How can a small helical protein grip a surface where greasy side chains lie among charged ones? Covering the greasy patches is favorable, but charges stripped of water need new partners. That is the problem posed by this site on a B3 domain-containing protein from Dorcoceras hygrometricum.

Target: MAKSIRIAGEDIELDEFMIEGSLNLMALLSGNNKLDEATMRKAEYYRGMIAQVETNLRPEPAEPEPEAPAWTRELIGICSIPIQKKITSSDVNHGLCRLLLPKEPVKKILQSMPLNPNENITKGINVAVYGPDGKEYVMIFMLWTDKFYVLKSKNWLRFCSYYGIGTSSTLTVKMFRHRQTNDLCFAITW

Starting design, a two-helix minibinder of 66 residues: SKKKKEKIRKKIEKKMEATLKAFMELDKMYKEAKKKGDEKLMERAEIASDAAVELYSLLERILSKV

Co-folded model of the target and the binder:
Amino acid sequence: MAKSIRIAGEDIELDEFMIEGSLNLMALLSGNNKLDEATMRKAEYYRGMIAQVETNLRPEPAEPEPEAPAWTRELIGICSIPIQKKITSSDVNHGLCRLLLPKEPVKKILQSMPLNPNENITKGINVAVYGPDGKEYVMIFMLWTDKFYVLKSKNWLRFCSYYGIGTSSTLTVKMFRHRQTNDLCFAITW
Amino acid sequence: SKKKKEKIRKKIEKKMEATLKAFMELDKMYKEAKKKGDEKLMERAEIASDAAVELYSLLERILSKV
């Protein structure tokens, strides 16, 4: 009935009913063009269950930071806290051409590193994205559909191909202001 | 076991994909409602799309722990 998974020394119960509830929520929402009252009550029920499960999860432990490459001292100005991102199949899907970033860490970073007035995140911001060897890829940082932060570009797929990034990869992503230009940039390591 | 963990990871990833697809449909519904001025449907679509975002974020966090 209940299924638990031991993660970082703690048992996390992933009740098959909770997992099945996720599927039911998706089927319900995707198939209901009117969003009637019964549908909205079920959505509220699942939001409550989601919140309850989140309160039972252990905080993510701090990952040790990789040793900074030499080029970072000359290029990186103000730099963010790290974002840990486990790559999913959608992140390497050739039809999507984008990296989905976790929403809460990005929101927190943007509170301490506000966007410049000319940087329109809804339309997209051209950003330089650097690999660990300092190779630069230009991408678009945007708040896709007002809900998801993404790095979007065919260059994301080129980045993945060049460095061999797949679904087994976990990346460390940092946002920074370029020391000389004050442009918004990203550094990705692993 | 390693095989059991990989099966669970695949299940979570499939749910994340389904959740993202549902979000895209809800976002489309929101935009169509906004164009028509249907404020009740706009509010409901936004609430439902927020639920999809919250579920996606939870599944992503669970995936990172498996």

Every structure and binding effect here is computed, not measured. Edits are always to the binder, and each design builds on the running best.

Does Met29Gln + Glu54Leu hurt binding? Met29, on the first helix, touches target Asn33 and Leu35. Glu54, on the second, forms a salt bridge with target Arg47.

Result: Yes, predicted binding suffers. No reliable pose emerges, but losing a greasy contact, a charge pair or both could be responsible.

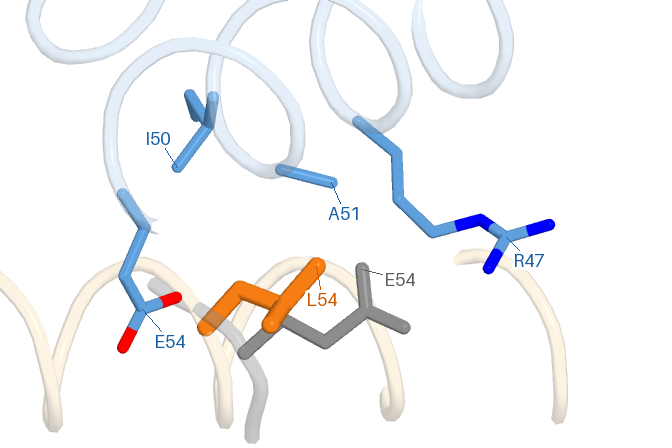
Glu54Leu near target Arg47 and Ile50, with the old side chain gray, the new one orange and target residues blue. Only one of the repeated predictions is pictured each time, with dashes for its possible hydrogen bonds; only those that persist from model to model count as bonds in the text.

What's the likely effect of Glu17Trp + Leu26Arg? On the first helix, Glu17 hydrogen-bonds to target Ser89, and Leu26 rests against target Leu29 and Leu35.

Result: Likely no real change, so the starting design stays. Trp17 meets target Ser90 and Leu96, while Arg26 keeps touching Leu35 and hydrogen-bonds to the target backbone at Leu29 and Asn33. Gains and losses may cancel.

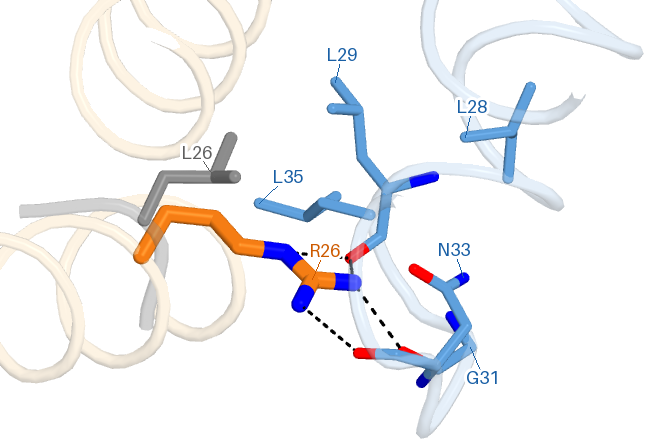
Leu26Arg beside target Leu29, Asn33 and Leu35.

Does Phe23His + Val53Ala improve, impair or maintain binding? From opposite helices, both residues contact target Lys147 and Phe148, and Phe23 also reaches target Trp144.

Result: Likely improves, and this becomes the running best. Both still touch target Lys147 and Phe148, and His23 adds a hydrogen bond to target Thr145. Elsewhere, binder Glu13 replaces Glu17 as the partner of target Ser89. A polar ring plausibly suits this partly polar patch, though the edits' contributions cannot be separated.

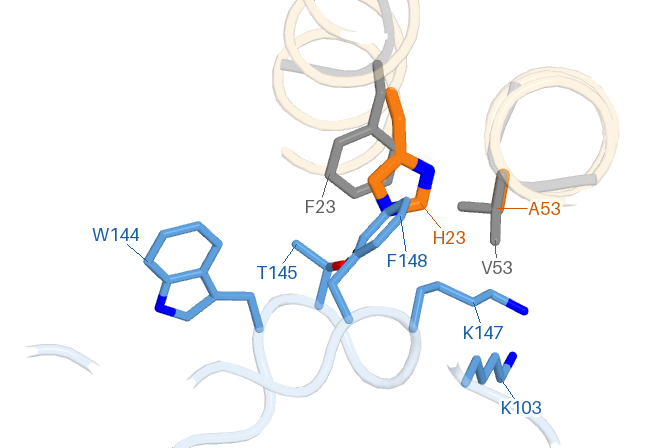
Phe23His + Val53Ala with target Thr145, Lys147 and Phe148.

Is Ala48Ile + Lys65Arg an improvement? On the second helix, Ala48 grazes target Leu29, Leu35 and Met40, while Lys65 hydrogen-bonds to the backbone of target Arg58.

Result: No, predicted binding is about the same, and neither edit is kept. Ile48 nestles against target Leu35, Met40 and Ala43, and Arg65 retains the backbone bond. Binder Glu13 loses its contacts, perhaps offsetting the added packing.

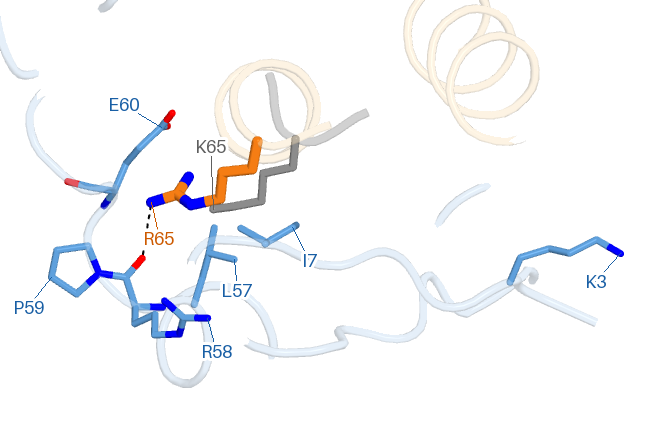
Lys65Arg near target Ile7, Leu57, Arg58 and Glu60.

Can I order His23Ile + Ser64Asp without worrying about losing binding? His23 hydrogen-bonds to target Thr145, and Ser64, near the binder's end, to target Glu60.

Result: No, binding likely drops. The pose is uncertain, but isoleucine's side chain cannot hydrogen-bond, and aspartate may repel the target glutamate.

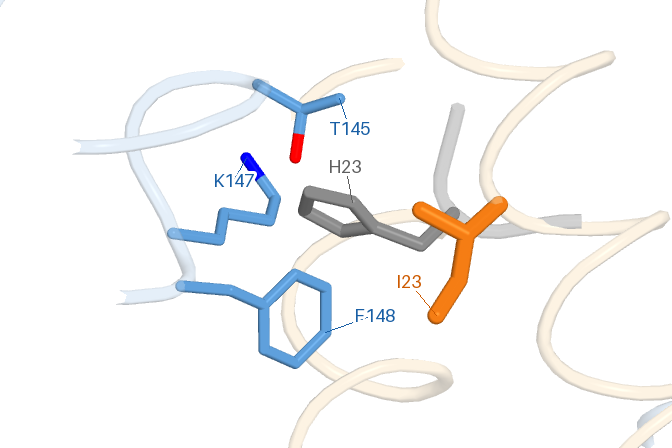
His23Ile beside target Thr145, Lys147 and Phe148.

Does Glu13Lys + Asp50Lys hurt binding? Glu13, on the first helix, touches target Thr88 and hydrogen-bonds to target Ser89. Asp50, on the second, pairs with target Lys147.

Result: Yes, predicted binding falls sharply. There is no dependable pose to inspect, but turning a salt bridge into two facing positive charges is a plausible cause, alongside disrupted hydrogen bonds.

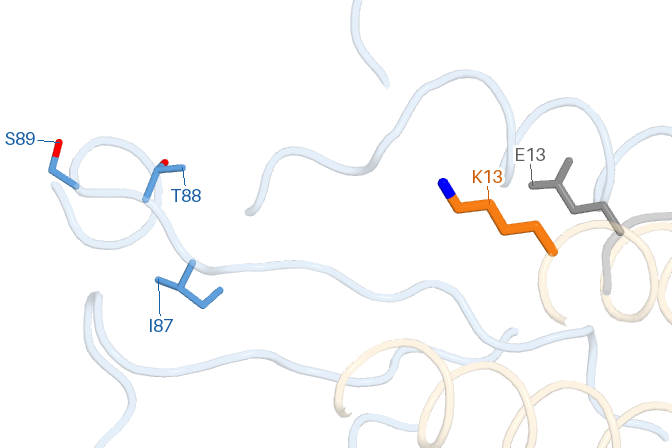
Glu13Lys near target Ile87, Thr88 and Ser89.

What's the likely effect of Glu13Pro alone? The glutamate engages both the side chain and backbone of target Ser89.

Result: Likely a loss in binding, with the binder's placement unresolved. Proline cannot replace those hydrogen bonds and may also kink the helix.

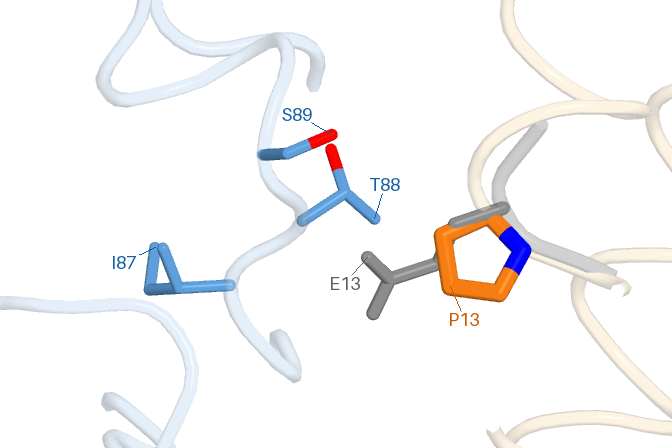
Glu13Pro near target Ile87, Thr88 and Ser89.

Does Met16Asn + Leu20Gly improve, impair or maintain binding? On the first helix, Met16 has no lasting target contact, while Leu20 leans on target Phe148.

Result: Likely impairs. The new contacts cannot be assigned, but glycine removes a hydrophobic side chain, and both replacements tend to destabilize helices.

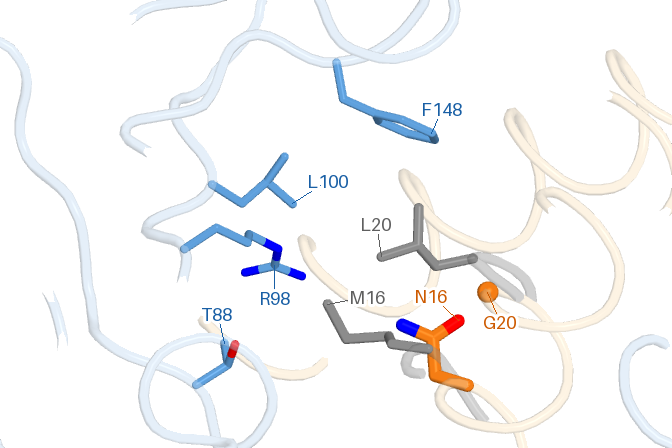
Met16Asn + Leu20Gly with target Leu100 and Phe148.

Is Leu58Phe + Arg61Ile an improvement? On the second helix, Leu58 fits against target Ile50, Val53 and Glu54, and Arg61 lies along target Leu57.

Result: No, a predicted regression, without a trustworthy pose. Phenylalanine may be too bulky here, or isoleucine may lack arginine's reach.

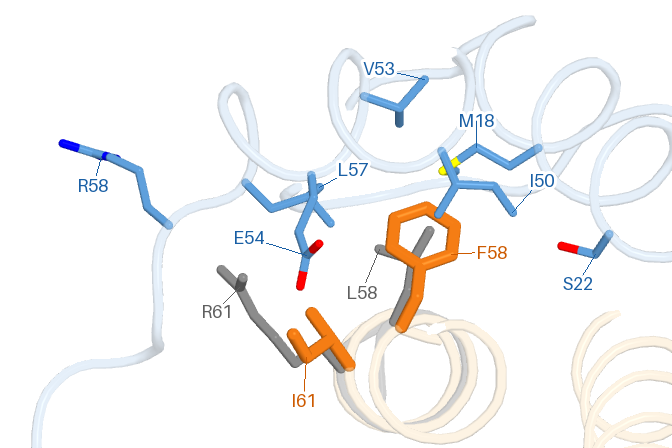
Leu58Phe + Arg61Ile with target Ile50, Val53, Glu54 and Leu57.

Can I order Ser57His + Lys65Leu without losing binding? Ser57, on the second helix, has no consistent target partner. Lys65 bonds to the backbone of target Arg58.

Result: Yes, binding should improve, and both edits join the running best. His57 touches target Lys103 and Phe148 and hydrogen-bonds to the backbone of target Lys147. Leu65 trades its bond for contact with target Glu60. Recruiting an idle position may explain the gain, though neither edit is tested alone.

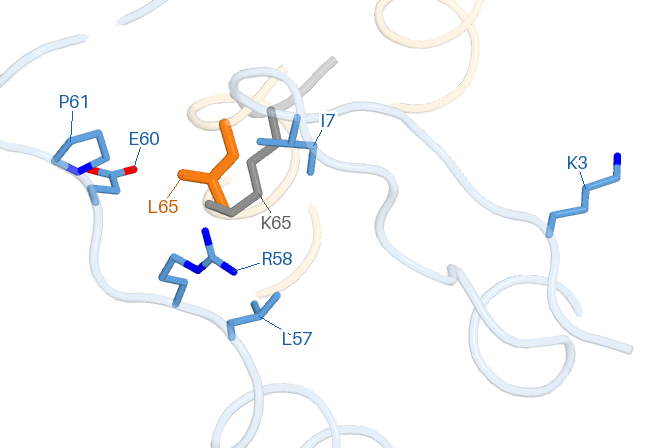
Lys65Leu near target Arg58 and Glu60.

Does Lys15Arg + Glu60Tyr hurt binding? Lys15, on the first helix, only brushes target Ile19, Ser22 and Leu23. Binder Glu60, on the second, contacts target Pro102.

Result: No, it is predicted to help greatly, giving a new running best. Arg15 settles against target Ile19 and Ser22. Tyr60 lies against target Lys85 and Pro102 and hydrogen-bonds to the backbone of target Lys86. Tyrosine seems suited to covering lysine and proline carbons while offering a hydroxyl, but the pair shares the credit.

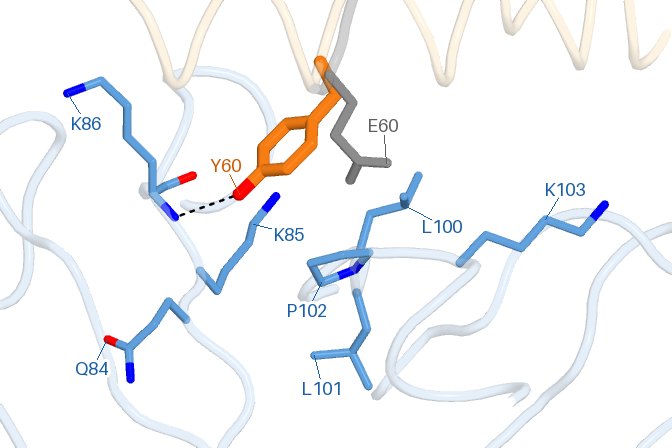
Glu60Tyr beside target Lys85, Lys86 and Pro102.

What's the likely effect of Leu26Phe + Arg61Glu? Leu26 touches target Leu29 and Leu35, and Arg61 touches target Leu57.

Result: Likely a loss in binding. The pose shifts: Phe26 meets target Leu14 instead, Glu61 finds no stable partner, and binder Met29 and Leu41 leave target Leu35. The larger ring or reversed charge may unseat the binder.

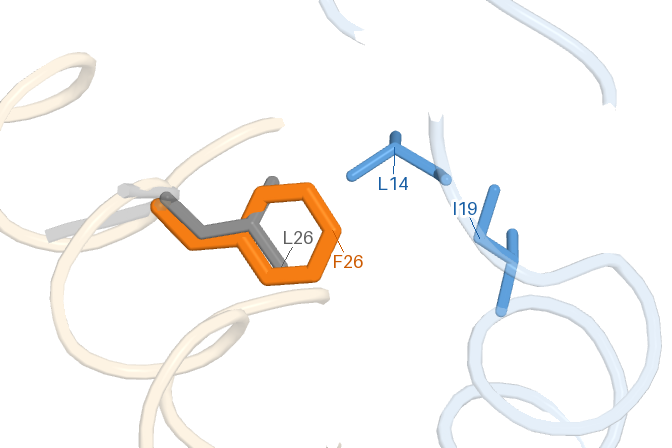
Leu26Phe near target Leu14 and Ile19, with the old binder overlaid on the new pose.

Does Leu63Phe improve, impair or maintain binding? Leu63, late in the second helix, just skims target Lys86 and Thr88.

Result: Likely improves, and the edit is carried forward. Phe63 presses against target Lys86, Ile87 and Thr88. This lone edit earns the credit, probably because the ring fills space that leucine leaves open.

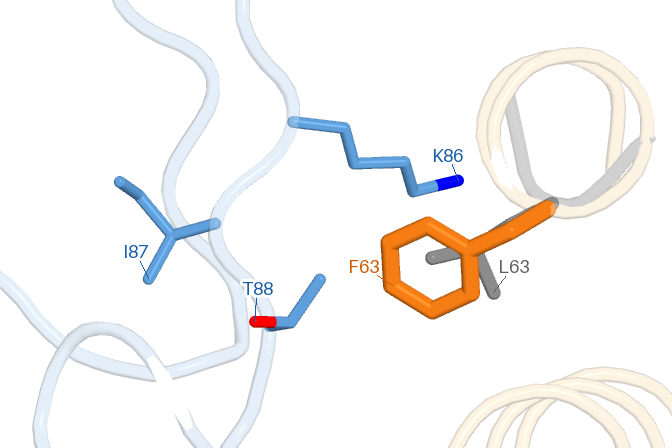
Leu63Phe beside target Lys86, Ile87 and Thr88.

Is Glu17Phe + Arg44Gln an improvement? Glu17 now grazes target Ser90. Arg44, on the second helix, touches target Leu35 and Met40, bonds to that leucine's backbone and forms a salt bridge with target Glu37.

Result: No, a predicted regression. Phe17 reaches target Ser90 and Leu96, and Gln44 keeps everything but the salt bridge. That loss may matter, as may a lost hydrogen bond between binder Glu13 and target Ser89.

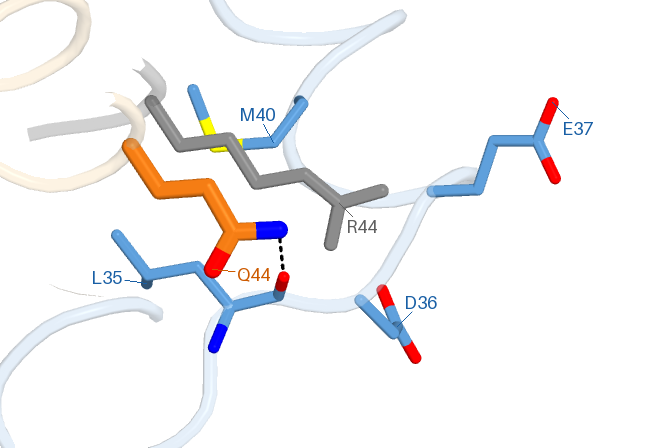
Arg44Gln with target Leu35, Glu37 and Met40.

Can I order Leu55Ser + Tyr60Phe without losing binding? Leu55, midway along the second helix, sits among target Phe17, Gly21, Leu25 and Ile50. Tyr60 bonds to the backbone of target Lys86.

Result: No, binding likely drops steeply. Ser55 swaps its hydrophobic contacts for a hydrogen bond to target Ser22, probably a poor trade. Phe60 keeps the ring's contacts but lacks the bonding hydroxyl, and binder Asp50 loses a salt bridge with target Arg47.

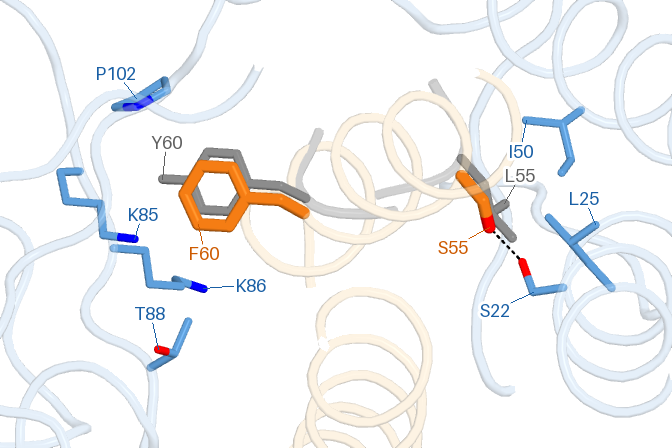
Leu55Ser + Tyr60Phe with target Ser22, Leu25, Ile50, Lys86 and Pro102.

The best design overall carries Lys15Arg + Phe23His + Val53Ala + Ser57His + Glu60Tyr + Leu63Phe + Lys65Leu and is predicted to bind far better than the start.

Final design: SKKKKEKIRKKIEKRMEATLKAHMELDKMYKEAKKKGDEKLMERAEIASDAAAELYHLLYRIFSLV

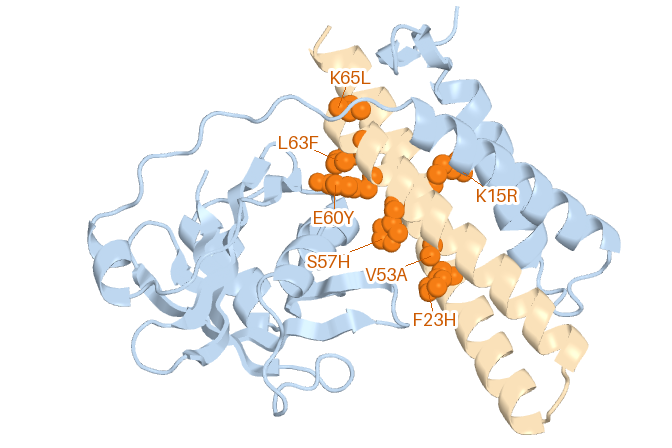
The final complex, with the target pale blue, the binder pale orange and changed side chains as orange spheres.

So what does this target want? The predictions favor aliphatic side chains at binder positions 20, 26, 55 and 58, facing hydrophobic patches, and complementary charges at Arg44, Asp50 and Glu54, facing target Glu37, Lys147 and Arg47. They favor rings that also hydrogen-bond at binder His23, Tyr60 and His57, a plain aromatic ring at 63, and glutamate at 13. Binder Arg15, Ala53 and Leu65 belong to favorable pairs, though their individual value is unknown.

The same predictions, mostly from paired edits, argue against breaking salt bridges, putting proline or glycine in the first helix, making hydrophobic anchors small and polar, or enlarging leucines that already fit snugly.